# Designing a minibinder against a ribonuclease P protein

The binder covered a surface of the Planctomycetaceae ribonuclease P protein component where an aromatic-bearing helix meets exposed strands, bordered by lysines and arginines. Structures and binding effects were all predicted by a model, so experiments might give different answers.

Target sequence: MNADNTPLPRTFPRECRMKTPAEFQRAYARKQRAGDRNLLIFCTPNGMTISRIGLSVSKKNGNAVCRNRKKRLLREAFRLTRHKLPIGFDYILIPRVDVQSTLEDYRKSLKYLTKKLARREAASNHQAATEQKTGQQP

Starting binder, 79 residues: ESEFERLKRMDLNQLTPDEAMDMFVELVQLMMELAKARGGDEDEDDSEEMKEMHSFTQFAMSSMFARGISLFDEEEEEQ

The two are predicted to dock like this:
């Protein structure tokens, strides 16, 4: 059970999926990335009240069965953890090739990396606001 | 020749969807490995080499999207 007494969904909600190439490209272009031995994540604020994911799984992760298993693990890790992750971001998830990650590995990586990215985004927004004021004077 | 120089020589107009996904993932993994090699936990590296890799990857993404090639996986539910 999650902290707000809402039962976790049995399936991955479609609203939590990034939908278009433009959304994907915008997330990459922000240059906000973090990674560990299991996972690489890019993110961008999305202006919504939920966070969404998109997956990029290389063919080098194995045959179709192996790749689909990694996709399911990542979606399940997100589904089980999303209520503890920063809200309002689009995340691109890229599993490391040649690494056998468990569901729990992906859950821990999601929590650690997304919080790191959200803190960096908050700091960047504060700095940008300060630079906007000073950039108008010189 | 570096891995990045090899990837830059690929003909973006001739890549299959699978090849395009592999190229994209390889590029982003190279950027992560480069950042690690240069200073351990530096996830954002603004070196000239990193900027070039990022710019090429973004150009390649735009080229693939213009061709209608998706660089993210969709869930296979039903047809």
């Amino acid at each position: 059970m999650n902290a707000d007494n809402t039962p976790l969904p049995r399936t991955f909600p479609r609203e939590c999926r990034m939908k278009t190439p433009a959304e994907f490209q915008r997330a990459y272009a922000r240059k906000q990335r973090a990674g560990d031995r299991n996972l690489l994540i890019f993110c961008t604020p999305n202006g919504m009240t939920i966070s969404r994911i998109g997956l990029s799984v290389s063919k080098k992760n194995g045959n179709a069965v192996c790749r689909n298993r990694k996709k399911r693990l990542l979606r399940e890790a997100f589904r089980l953890t999303r209520h503890k992750l920063p809200i309002g971001f689009d995340y691109i998830l890229i599993p490391r090739v040649d690494v056998q990650s468990t569901l729990e590995d992906y859950r821990k990586s999601l929590k650690y990396l997304t919080k790191k990215l959200a803190r960096r985004e908050a700091a960047s927004n504060h700095q940008a606001a300060t630079e906007q004021k000073t950039g108008q004077q010189p | 020749e570096s891995e990045f120089e090899r990837l830059k020589r690929m003909d973006l107009n001739q890549l299959t969807p699978d090849e395009a996904m592999d190229m994209f993932v390889e590029l982003v993994q190279l950027m992560m490995e480069l950042a690690k090699a240069r200073g351990g936990d530096e996830d954002e590296d603004d070196s000239e080499e990193m900027k070039e890799m990022h710019s090429f990857t973004q150009f390649a993404m735009s080229s693939m999207f213009a061709r209608g090639i998706s660089l993210f996986d969709e869930e296979e539910e039903e047809q």

The binder's second and third helices lay across this surface, with an acidic connecting loop and tail at the edges. Each step changed the parent sequence, the best design up to that point. Substituted residues are always the binder's, and the partners they contact are the target's.

## The tail and the target's strands

The first step was F65→L + E77→L. F65, on the third helix, had rested against target P21, F24 and Q25, while E77 in the tail formed a salt bridge with R14. Predicted affinity fell. L65 reached only P21 and A22, and L77 settled on F12. Lost aromatic packing or lost charge pairing could have been responsible.

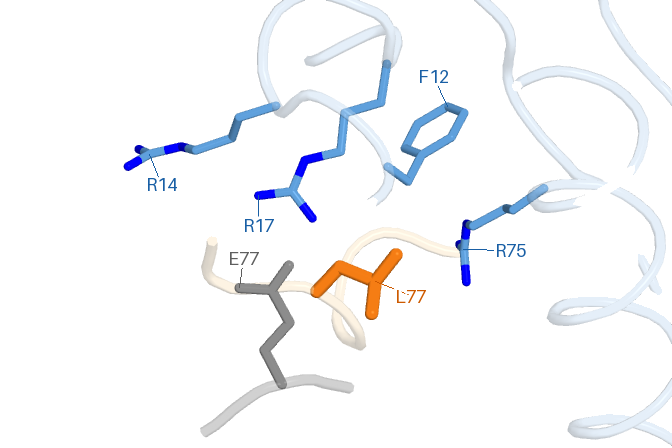
E77→L near target F12, R14 and R17, with the old side chain gray, the new one orange and target residues blue. Throughout, dashed lines are the polar contacts of just the one model drawn; a bond that most other predictions lack is treated as absent in the text.

E77→V alone removed the same bridge to R14. It was predicted to be neutral, although valine found no lasting partner. The bridge therefore seemed dispensable, casting suspicion on F65→L in the previous step.

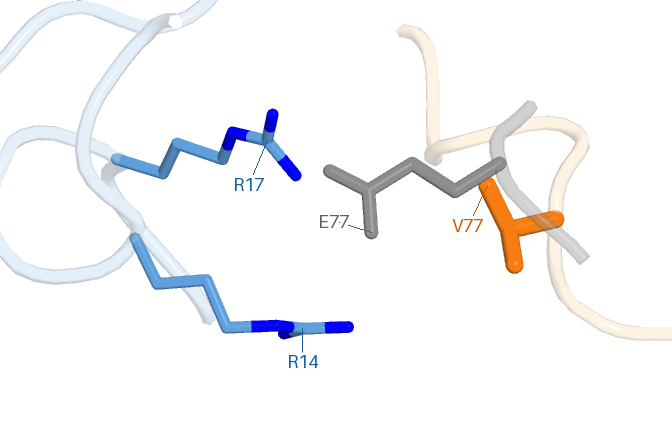
E77→V near target R14 and R17.

In M32→F + E42→D, the second-helix methionine had touched target L40, and the loop glutamate had no regular partner. Predicted affinity rose, and this became the parent sequence. F32 spread across R33, A34, G35 and L40, whereas D42 only grazed R33 and A34. A flat ring plausibly covered these strands better, though the substitutions were not separated.

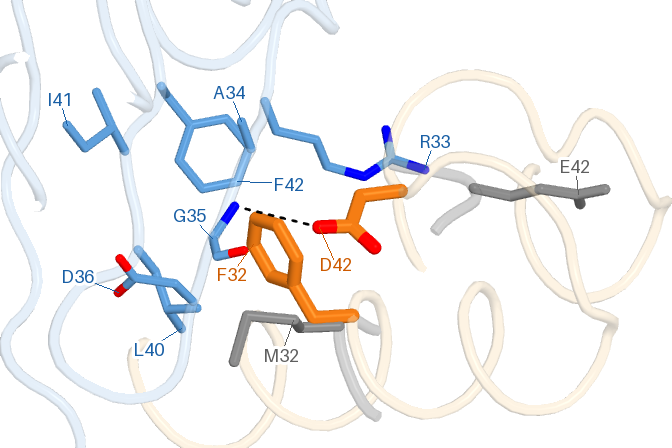
M32→F + E42→D beside target R33, A34, G35 and L40.

## The charged border and second helix

Next came Q29→E + D43→G + E75→D. Q29 had brushed target L40, R96 and V97, D43 had lain against R33 and paired with R120, and E75 had paired with R17. The combination was predicted to be neutral. E29 bridged to R96 as binder E33 lost that partner, G43 gave up R120, and D75 paired with R17 and R75. Gains and losses may have cancelled.

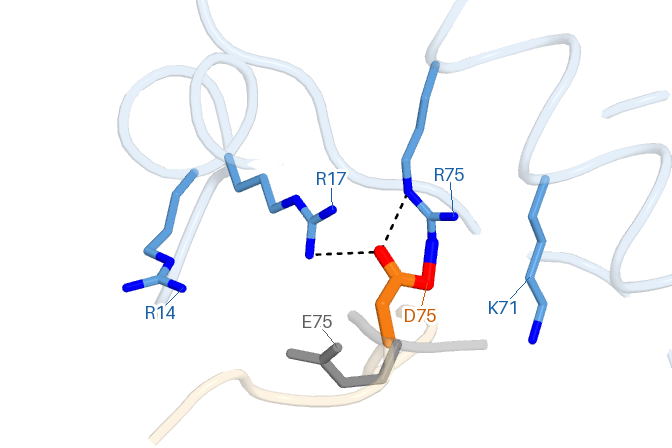
E75→D near target R17 and R75.

V25→A + E74→S + E75→M altered a helix valine lying on target S58 and I94, plus tail residues bonded to R17. Predicted affinity fell sharply. A25 lost I94, S74 had no stable partner, and M75 exchanged a salt bridge for broad packing, including F12, I53 and L55. The extra tail packing apparently could not offset a smaller side chain at 25 or the lost polar contacts.

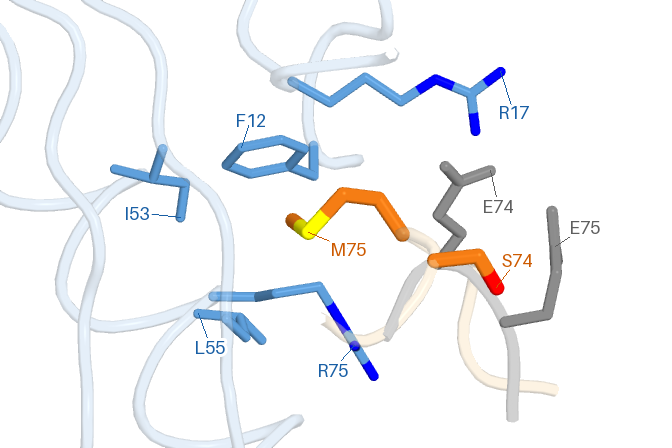
E74→S + E75→M near target F12, R17 and L55, with the old binder superimposed on the new pose.

On its own, E75→D shortened the side chain that bridged to target R17, and was predicted to be deleterious. D75 merely lay against R75. Aspartate had reached R17 in the earlier combination, so its reach probably depended on how the tail lay.

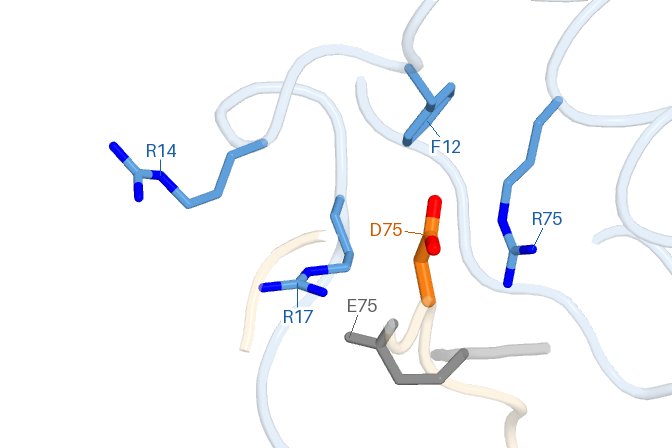
E75→D near target R14, R17 and R75.

D18→I + E26→D + E74→Y changed the partners of target K59, K60 and R17, respectively. Predicted affinity declined. I18 kept its packing but lost the salt bridge, D26 still paired with K60, and Y74 lay across F12, R17, G54 and L55. Binder D22 also lost its hydrogen bond to S58, so weakened polar contacts may have outweighed the ring's packing.

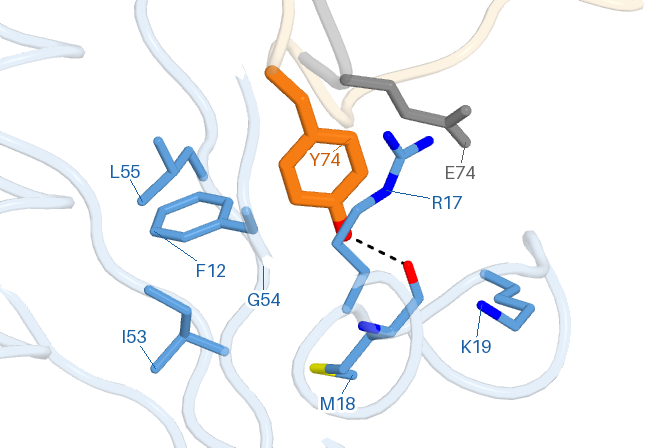
E74→Y among target F12, R17, G54 and L55.

Before M21→K + D43→G, the methionine had touched target S56 and V57, and the aspartate R33 and R120. Predicted affinity held steady. K21 lay along V57 and S58, its hydrocarbon stem perhaps standing in for methionine, while G43 gave up the R120 bridge at no evident net cost.

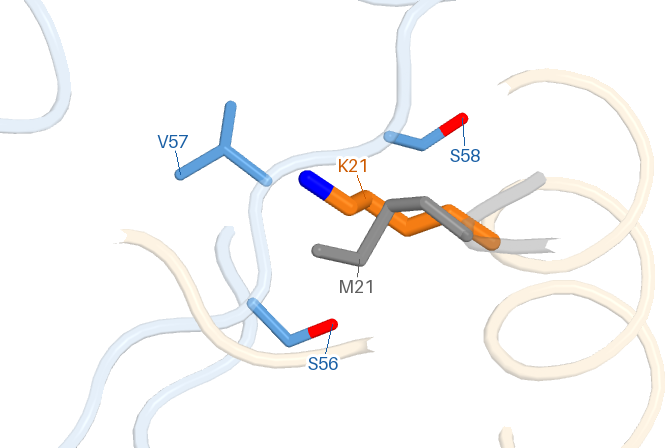
M21→K beside target S56, V57 and S58.

The step D18→E + D22→E + E33→W involved a salt bridge to target K59, hydrogen bonds to S58 and the K59 backbone, and a salt bridge to R96, in that order. It was predicted to be strongly deleterious. E18 kept its bridge, but E22 lost the hydrogen bonds and W33 scarcely reached R96. Preserving charge at 22 did not preserve the bonding geometry, although losing the R96 bridge may also have mattered.

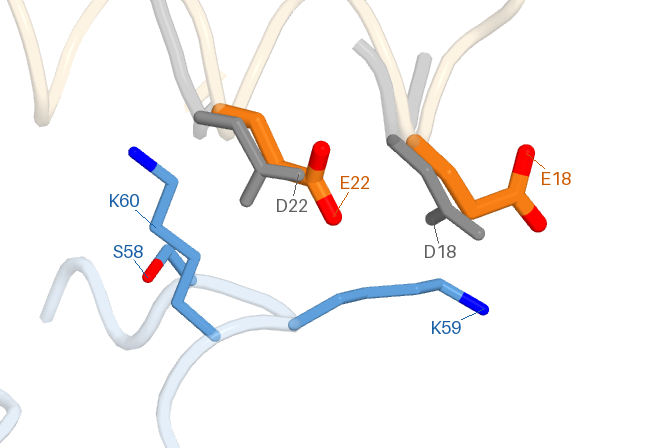
D18→E + D22→E beside target S58, K59 and K60.

## The aromatic patch and its neighbours

F32→A + T57→I + F65→E replaced residues resting on the target's strands, on Y28, and on P21, F24 and Q25, respectively. Predicted affinity dropped steeply. The model could not place the binder reliably, so new contacts could not be read. Removing both rings, and putting a charge against a largely nonpolar patch, was a plausible cause.

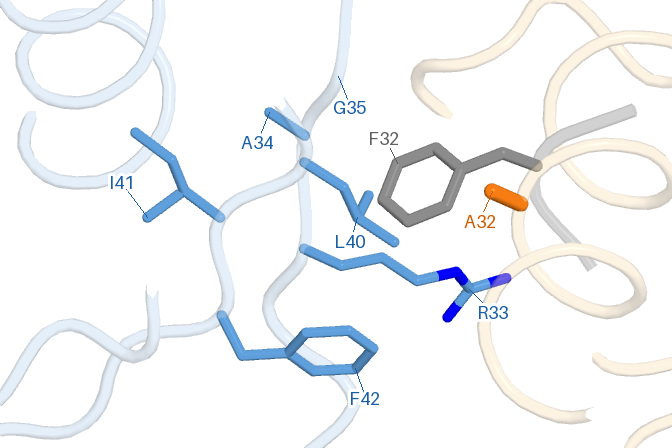
F32→A near target R33, A34, G35 and L40.

With F32→M + E33→A + S62→D, the affected contacts were the ring's strand packing, the bridge to target R96 and a hydrogen bond to Q25. The predicted effect was strongly deleterious. M32 lost G35, A33 had no consistent partner, and binder F65 slipped off target F24. D62 kept its hydrogen bond but put a charge beside the target's helix; any of these might have contributed.

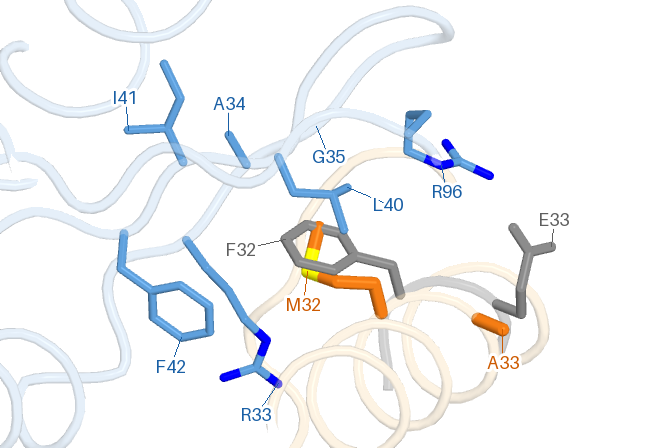
F32→M + E33→A near target G35, L40 and R96.

Q29→E + D43→G + L71→P combined the light contact near target R96 and the bridge to R120 with a tail leucine that touched target F24 and bonded through its backbone to S56. Predicted affinity rose, giving a new parent sequence. E29 paired with R96, G43 skimmed K31, R33 and R120, and P71 kept the backbone bond. Proline may have stiffened the tail usefully, but it was never tested alone.

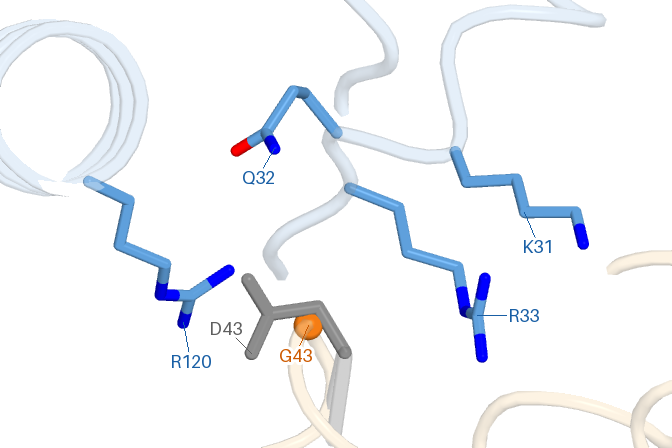
D43→G near target K31, R33 and R120.

## The tail and connecting loop

E75→D was repeated in this parent, where E75 only brushed target R14, R17 and R75. The substitution was predicted to be neutral. D75 formed bridges to R17 and R75, and the contrast with its earlier result suggested that the position depended on its surroundings.

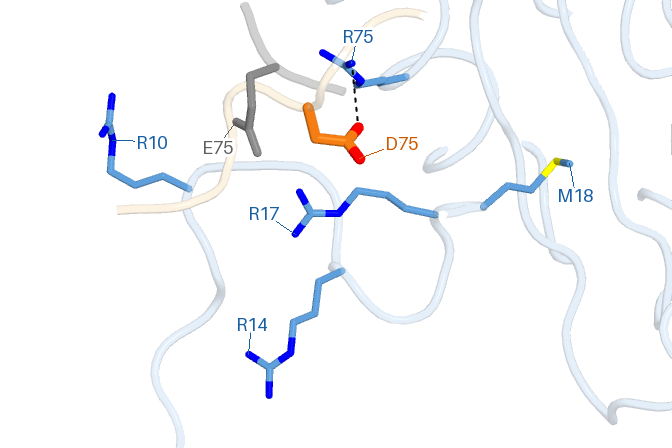
E75→D among target R14, R17 and R75.

In D22→N + M50→L + F72→Y, D22 had bonded to target S58 and K59, M50 had rested on R33, and F72 had nestled among F24, S56 and I92. A large fall in predicted affinity followed. N22 lost S58, L50 drew back from R33, and Y72 retained only F24. Tyrosine's hydroxyl may have suited that site poorly, though each substitution shed contacts.

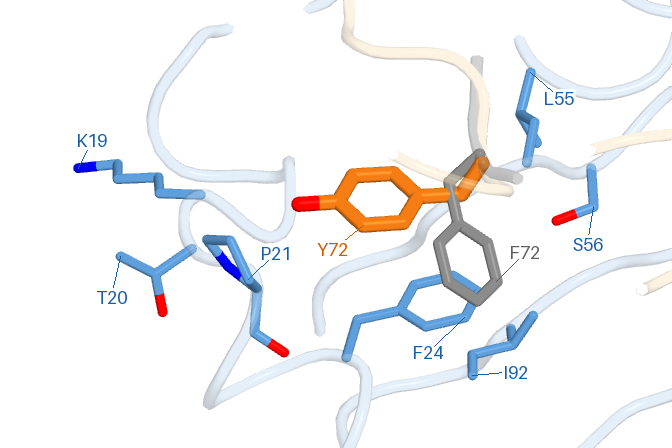
F72→Y near target F24, S56 and I92.

D42→L replaced a loop aspartate that by now bonded to target R33 and G35, touched A34, and paired with K116 and R120. It was predicted to be beneficial and entered the parent sequence. L42 kept the backbone bond to R33 and lay on R33 and A34, while binder F32 shifted toward D36 and R96. Nonpolar packing was perhaps worth more here than exposed salt bridges, especially with other acidic residues nearby.

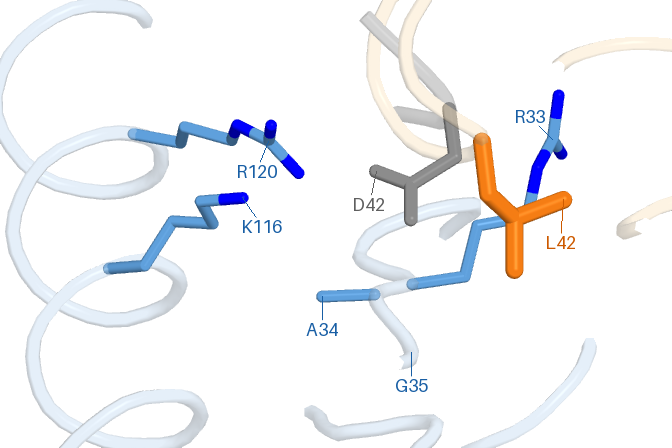
D42→L near target R33, A34, K116 and R120.

E33→D + F65→L + E78→W changed a partner of target R96, the ring on P21, F24 and Q25, and a tail residue without steady contacts. Predicted affinity fell. D33 kept its bridge and W78 found F12 and R17, but L65 lost target F24. As in the first step, the smaller side chain at 65 was a likely contributor.

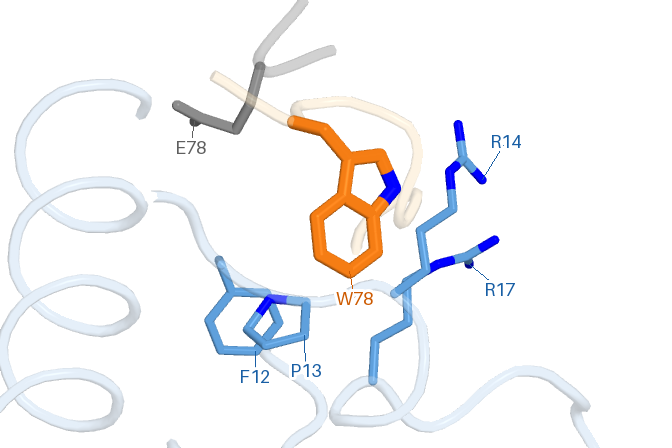
E78→W near target F12 and R17, with the old binder superimposed on the new pose.

## The resulting design

The best design carried Q29→E + M32→F + E42→L + D43→G + L71→P. Its predicted affinity was far above that of the starting binder, and its interface was modelled with confidence.

Final binder: ESEFERLKRMDLNQLTPDEAMDMFVELVELMFELAKARGGDLGEDDSEEMKEMHSFTQFAMSSMFARGISPFDEEEEEQ

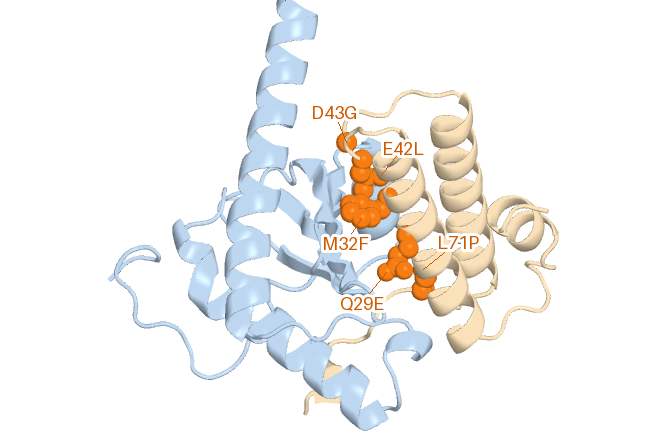
The final complex, with the target pale blue, the binder pale orange and side chains that differ from the start as orange spheres.

## What the target wants

The predictions favored nonpolar packing framed by well-placed acids. Binder F32 covered the target's strands near G35 and L40, F65 and F72 met target F24, and V25 reached I94. Leucine suited position 42, against target R33 and A34. At the border, the favored design used D18 and D22 at target K59, E26 at K60, and E29 and E33 at R96, with glycine at 43 and proline at 71.

The predictions argued against shrinking the side chains at 25, 32 or 65, adding a hydroxyl at 72, replacing the aspartate at 22, or removing the acid at 33, although those substitutions were only seen in combinations. Designs that added hydrophobic packing from positions 74 to 78 gained no predicted affinity, and the salt bridges from 42, 43 and 77 appeared expendable.